Engineer: What is the starting design, and how does it sit?

Analyst: It is a nanobody against a putative bacterial flavin-nucleotide-binding protein. The structures and every shift in binding are computed predictions, unconfirmed by measurement.

Engineer: Here are the sequences, each numbered sequentially rather than by an antibody scheme.

Target: MTVGLLTPEVAAEIDSAVLCWMATSDDAGRPSVSPKEMFLVYDAERLLIAEIASPRSMRNVRQNAQVCVSVLDIFLQRGHKMEGTCRIVSPEDADFEELSAPLQEMAGSFEVRHVFELTVTRLTPILAPSYVKHPERTEAYFRENAYQAYGVRPVDGQ

Nanobody: QVQLVESGGGLVQAGDSLRLSCAASGRIFSGRTLGWFRQAPGKERERVASITYGGRIADYADSVKGRFTISRDNAKRTLYLQMNTLKPEDTAVYYCAANRKPGGYYWGQGTQVTVSS

Modelled complex:
Amino acid sequence: MTVGLLTPEVAAEIDSAVLCWMATSDDAGRPSVSPKEMFLVYDAERLLIAEIASPRSMRNVRQNAQVCVSVLDIFLQRGHKMEGTCRIVSPEDADFEELSAPLQEMAGSFEVRHVFELTVTRLTPILAPSYVKHPERTEAYFRENAYQAYGVRPVDGQ
Amino acid sequence: QVQLVESGGGLVQAGDSLRLSCAASGRIFSGRTLGWFRQAPGKERERVASITYGGRIADYADSVKGRFTISRDNAKRTLYLQMNTLKPEDTAVYYCAANRKPGGYYWGQGTQVTVSS
């Protein structure tokens, strides 16, 4: 019995992120990192990312299926890196409708042309050093520090 | 204002079952982990169960494992909590919740569940 790397806690963290950052490279190893807004955890093993207008990401994945995707909560200064193999799911594939439908709902009027299906084989935490050095600090502490550092506060009544 | 609406609460006897429902707007429902929380008088609000948007990863508080089942119907934009073998300690106001980006929760108004012995 195999349990996938995307545990409920990690999946909720990913679902709460505004952006993920998809790192790809071509066959010469030339890297590219681009933000993606429409993504979701499909199951314990897979992250889905909408391809709407990502020609370099498409070219790179076709040449090198190894990708890294990161998410980060900038207020808590923590997140995860997800490494694995990416398949491009195209309209001709039998599973395209199933995999693209939830992404298409997120995308509204923007057409989801393909799906980047990442099978996650390595999961690495992203943690600010303060989590190790000061384990007594709470999430409220980190949020308040971020509010001060960024000059923002939560907006009431929205 | 509030785009999560709970229903299905009520007064029941210990051992009974209830099914809670939560209707959500598409903007709140899509792409989000949803969950049920509860708050008993004098206690802090606690997570009861959560389920990812894809519906394939669910998590439960230890106190309800094996008795409660969370599910979602994405076509109807509805979240459910099936509560079996209810106990008096399950008495609480139950809230539907959705993760807010970049953090926090959208909350429903709550529905009262009261389990008498």

Analyst: The binder's CDR2 lies across target P8, A11, L40, Y42 and D43. Its T33, in CDR1, hydrogen-bonds to target D15, and CDR3 reaches target S16, V18 and F75.

Engineer: The first round tries S30K and K101Y. What do those binder positions touch?

Analyst: S30, in CDR1, grazes target E105. K101, in CDR3, hydrogen-bonds to the target's D15 backbone and packs against S16 and V18. The pair is predicted to be tolerated, with no real gain, so the start stays. K30 bonds to the backbone of target V18 and E37, and Y101 meets F75, perhaps offsetting the lost contacts.

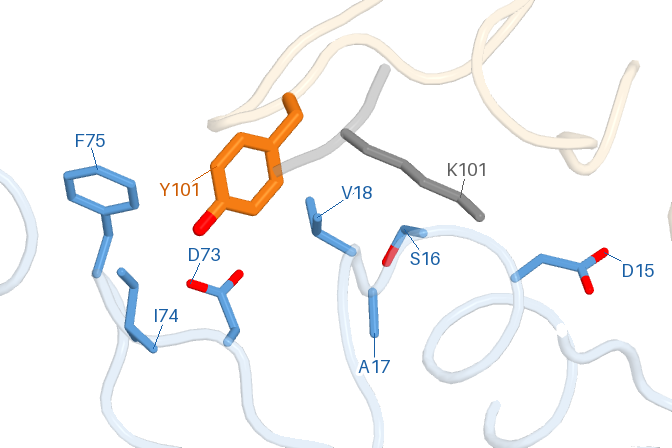
K101Y near target D15, S16 and F75, with the old side chain gray, the new orange and the target blue. The close-ups each come from a single predicted structure, whose polar contacts are dashed; the text counts only contacts that most of the models share.

Engineer: What about I57L, D59F and P102T?

Analyst: I57 rests on target P8, A11 and D43, D59 on P8, and the binder's P102 on F75. The predicted effect is about neutral, so none is kept. L57 lies against target D43 and A44, F59 only brushes P8, and T102 retains F75. Contacts seem mostly to be traded.

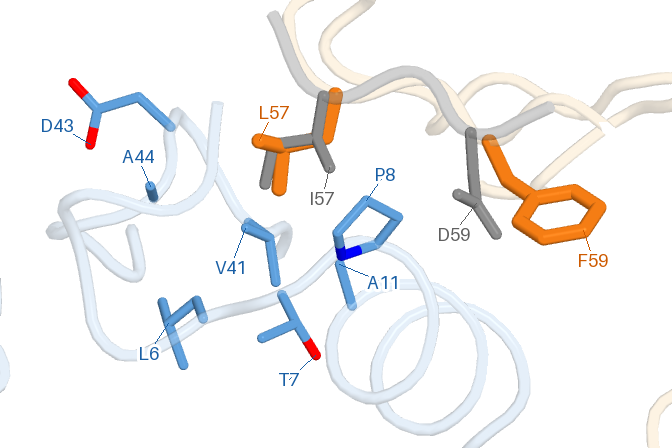
I57L and D59F near target P8, D43 and A44.

Engineer: Next come G31H, Y53L and R56F.

Analyst: G31 skims target D15 and M106. In CDR2, Y53 packs against target L40 and P102 and hydrogen-bonds to E105, while R56 bonds to Y42, lies along D43 and forms a salt bridge with E98. The set is predicted to diminish binding sharply, leaving no reliable pose. Leucine and phenylalanine cannot make those polar contacts, which may explain it.

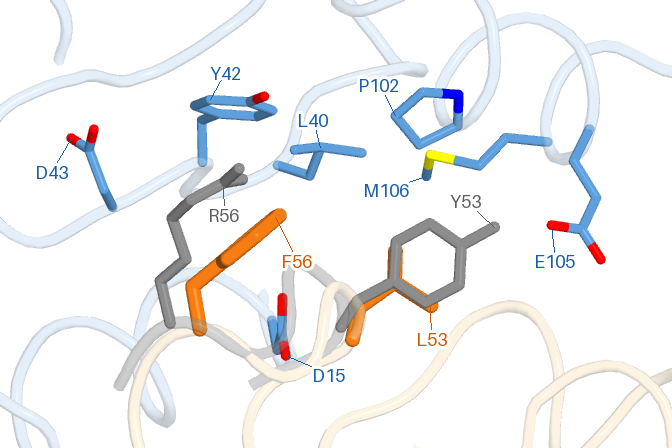
Y53L and R56F near target L40, Y42 and E105.

Engineer: And G54R with K101R?

Analyst: G54, in CDR2, just reaches target V41, and K101 holds the D15 backbone. Together they are predicted to be damaging. R54 engages target Y42 and E98, and R101 bonds to the backbone of D15, A17, E37 and F39. But the binder shifts: Y53 loses L40 and E105, and R56 its bond to Y42. The new contacts apparently cost more useful ones.

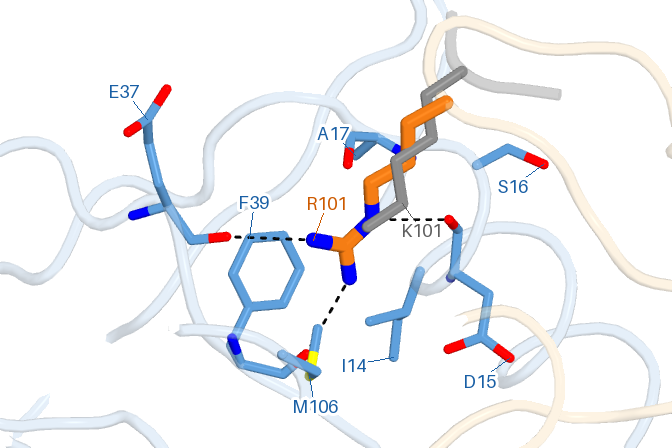
K101R near target D15, A17, E37 and F39.

Engineer: How do D59R and K101S fare?

Analyst: They replace the residues on target P8 and the D15–V18 stretch. The combination is predicted to be severely damaging, and no dependable pose emerges. Serine may be too short to reach, or the charge reversal at 59 may be responsible.

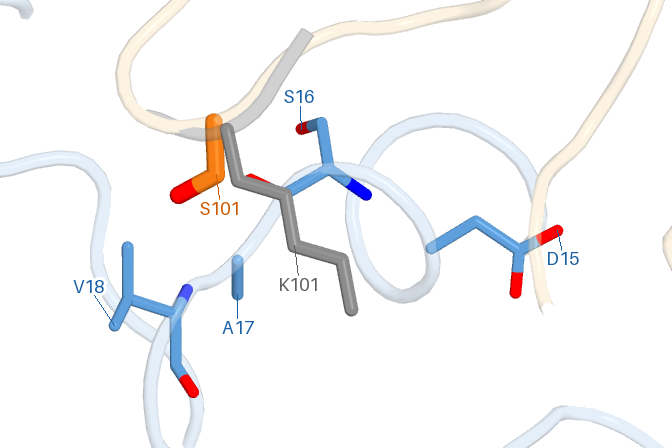
K101S overlaid on the earlier pose, near target D15, S16 and V18.

Engineer: Suppose we take S30I, I57H and K101W.

Analyst: S30 is marginal at target E105, I57 covers P8, A11 and D43, and K101 meets D15, S16 and V18. This round is predicted to diminish binding greatly, with the placement uncertain. Polar histidine may suit the proline and alanine surface poorly, though nothing isolates it.

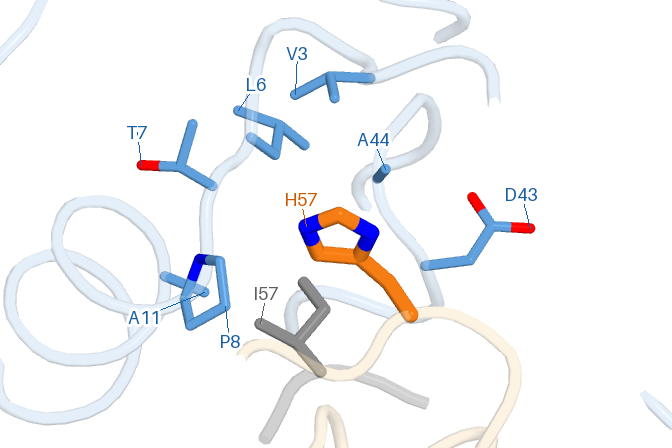
I57H near target P8, A11 and D43.

Engineer: What happens with Y53E and A58S?

Analyst: Y53 spans target L40, P102 and E105, while A58 hardly reaches P8. These are predicted to be very damaging, with no trustworthy pose. Glutamate would remove the ring and put negative charge beside target E105, a plausible cause.

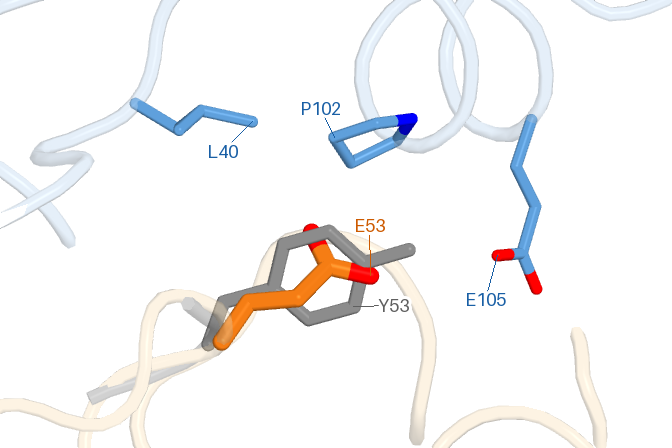
Y53E overlaid on the earlier pose, near target L40, P102 and E105.

Engineer: Now G31A, R56I and N99L.

Analyst: G31 brushes target D15 and M106, R56 engages Y42, D43 and E98, and N99, in CDR3, grazes A12 and S16. The trio is predicted to diminish binding. A31 meets target M106, I56 meets P8 and D43, and L99 meets S16. However, the pose moves, taking Y53 off E105 and I57 off P8 and D43. Those losses and the missing arginine probably outweigh the added packing.

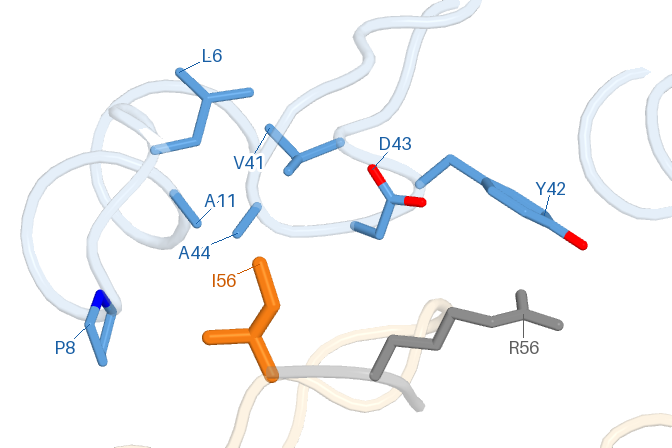
R56I near target P8, Y42 and D43.

Engineer: And G54A with N99L?

Analyst: G54 lightly touches target V41, and N99 does the same at A12 and S16. The pair is predicted to boost binding and becomes the best design so far. A54 packs against target Y42, and L99 against A12 and S16. Both probably fill gaps with nonpolar surface, though their shares cannot be separated.

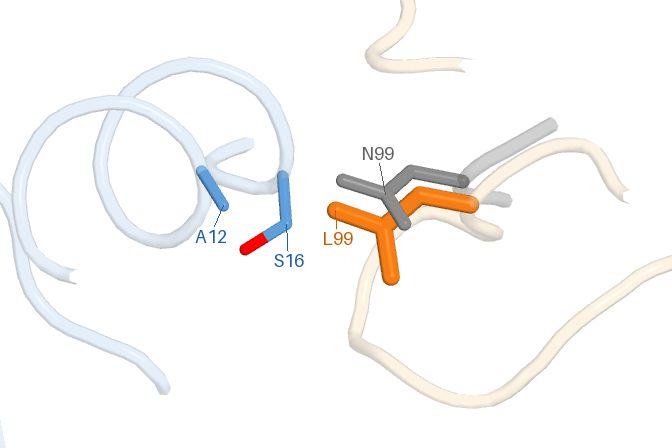
N99L beside target A12 and S16.

Engineer: On that design, what do D59N, R100K and G103R do?

Analyst: D59 sits on target P8. In CDR3, R100 skims target S16 and the C-terminal tail, and G103 skims S16. The substitutions are predicted to be damaging and are dropped. N59 keeps P8 and K100 bonds to the target's Q158 backbone, but R103 lies against target R143, where the positive charges may repel.

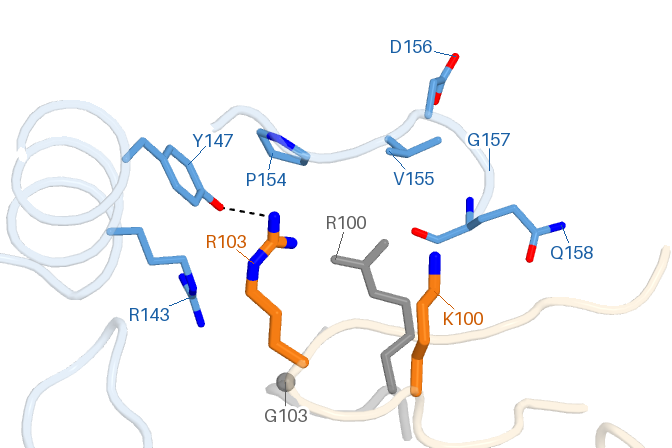
R100K and G103R near target R143 and Q158.

Engineer: Then K101P, G104R and Y105K, all in CDR3?

Analyst: K101 now rests on target S16, G104 grazes R143, and Y105 grazes Q158. These are predicted to be advantageous, and all join the best design so far. P101 only brushes target R143, R104 packs against Q158, and K105 has no lasting contact. The binder shifts, so T33 gains target A12 and R100 pairs with E9. Meanwhile L99 leaves S16, and R56 loses E98 and nears positive R46. Proline may stiffen the loop and help present R100 to the acidic helix, but no substitution is isolated.

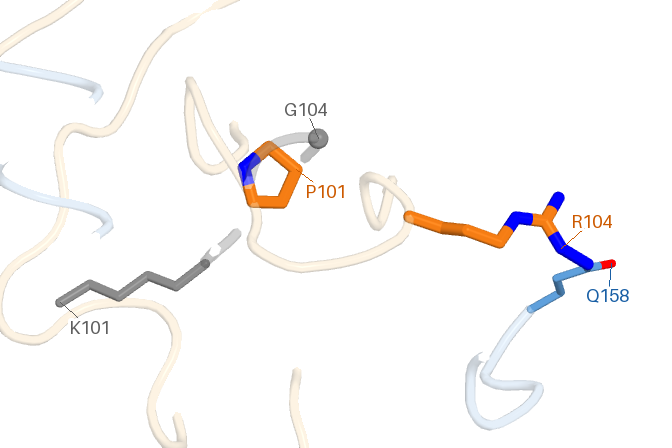
K101P and G104R near target Q158, with the old binder overlaid on the new pose.

Engineer: From there, consider Y53R, R104D and Y106H.

Analyst: Y53 lies on target L40 and M106, bonding to E105 and, through its own backbone, to D15. R104 touches target Q158, and Y106 has no stable partner. The round is predicted to diminish binding heavily. R53 keeps D15 and L40 but loses M106 and E105. D104 lets go of Q158, which H106 picks up. Losing the tyrosine's fit is a likely contributor.

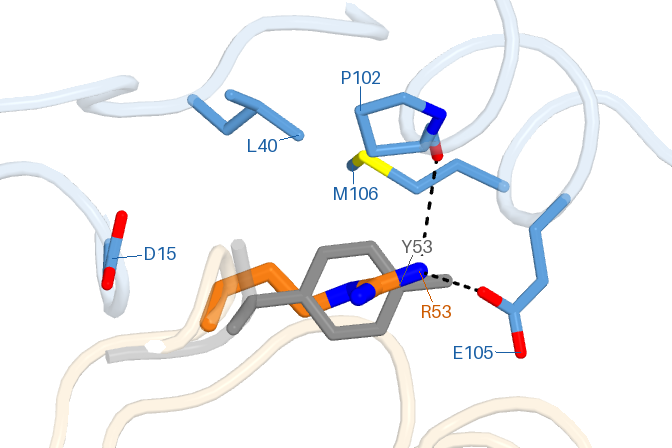
Y53R near target L40, E105 and M106.

Engineer: What about R56K and P101V?

Analyst: R56 bonds to the target's Y42 backbone and packs along Y42 and D43, while P101 skims R143. The pair is predicted to be damaging. K56 keeps the packing without the bond, and V101 still skims R143. L99 and R100 both lose target A12, and R100 its salt bridge to E13. Arginine's bonding, proline's rigidity or both may matter.

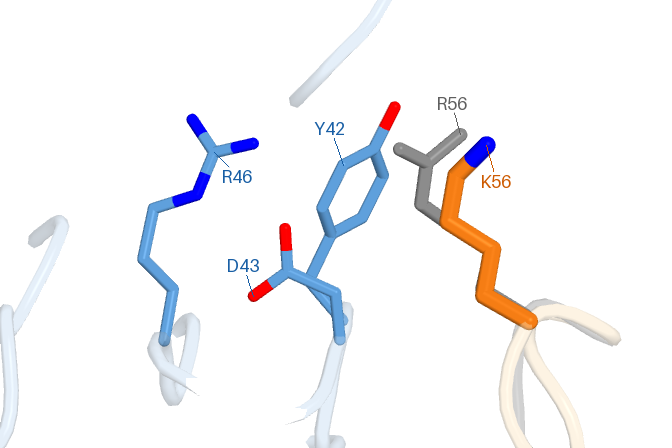
R56K near target Y42, D43 and R46.

Engineer: How about T52D, A54G and L99I?

Analyst: T52 grazes target A11 and D15, A54 rests on Y42, and L99 on A12. This set is predicted to be strongly damaging, and the pose becomes unreliable. Aspartate could be repelled by target D15, while the other substitutions may weaken nonpolar packing.

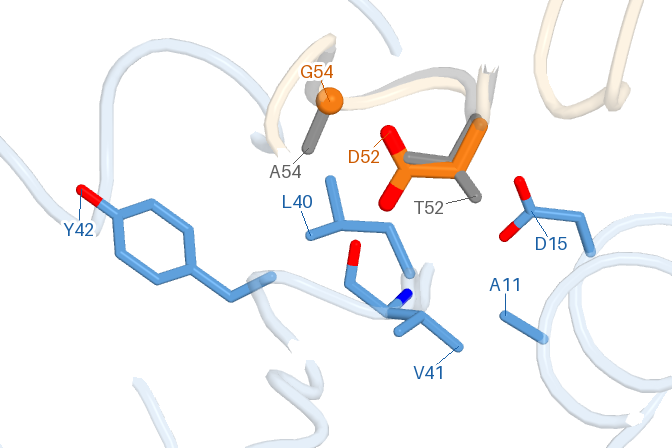
T52D and A54G overlaid on the earlier pose, near target A11, D15 and Y42.

Engineer: Take Y53I, R100K and G103A.

Analyst: Y53 holds target D15, L40, E105 and M106. R100 forms salt bridges with target E9, E13 and E139, and G103 has no regular contact. Together they are predicted to diminish binding steeply. I53 keeps only D15 and L40, K100 merely touches S16, and A103 adds no contact. T33 and L99 also lose target A12. Probably lysine cannot reproduce arginine's broad pairing, nor isoleucine the tyrosine's reach.

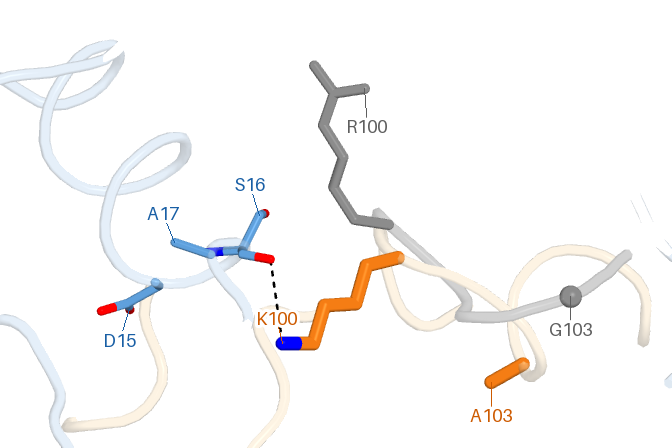
R100K and G103A near target D15, S16 and A17, with the old binder overlaid on the new pose.

Engineer: And G31N with I57R?

Analyst: G31 brushes target D15 and M106, and I57 packs against P8 and D43. They are predicted to be highly damaging, with no credible pose. Arginine may fit the P8 surface badly, or asparagine may crowd position 31, but no contacts settle it.

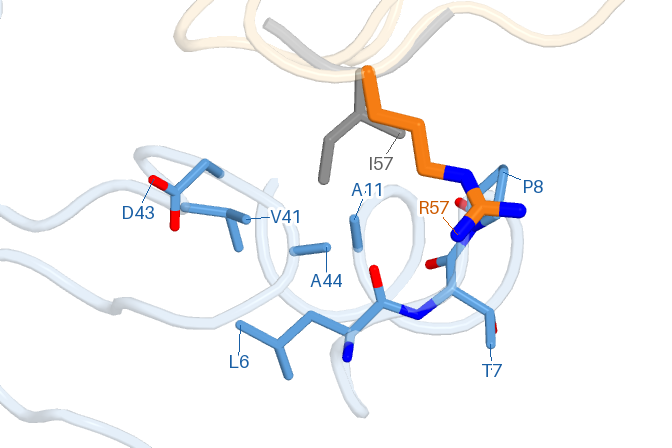
I57R overlaid on the earlier pose, near target P8 and D43.

Engineer: Which design is best overall?

Analyst: The one carrying G54A, N99L, K101P, G104R and Y105K. It is predicted to bind far better than the start, with a confidently modelled interface.

Final sequence: QVQLVESGGGLVQAGDSLRLSCAASGRIFSGRTLGWFRQAPGKERERVASITYAGRIADYADSVKGRFTISRDNAKRTLYLQMNTLKPEDTAVYYCAALRPPGRKYWGQGTQVTVSS

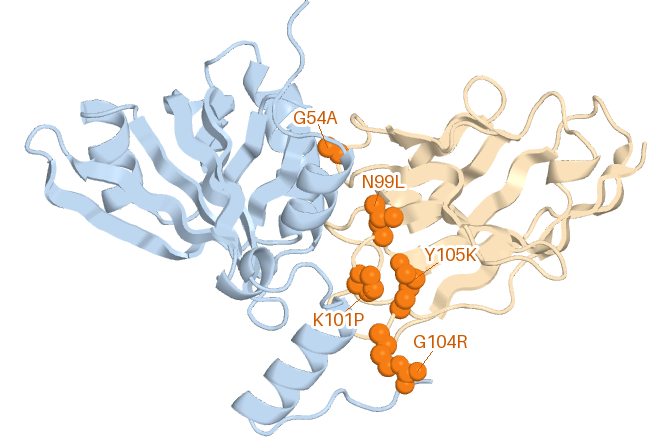
The final complex, target pale blue and binder pale orange, with changed side chains as orange spheres.

Engineer: So what does this target want from a binder?

Analyst: The predictions favor tyrosine at binder position 53, spanning target L40, M106 and E105. Every round replacing it fares far worse, though always alongside other substitutions. They also favor arginine at 56 along target Y42 and D43, and at 100 among E9, E13 and E139. Nonpolar side chains suit 54 against target Y42, 57 against P8, and 99 against A12. Binder R32 and T33 add hydrogen bonds to the target's S16 backbone and D15, and proline at 101 with arginine at 104 is favored as part of a group.

The predictions argue against acids facing target D15 or E105, positive charge against R143, lysine in place of the arginines at 56 and 100, polar side chains at 57, and new contacts that pull Y53 out of place.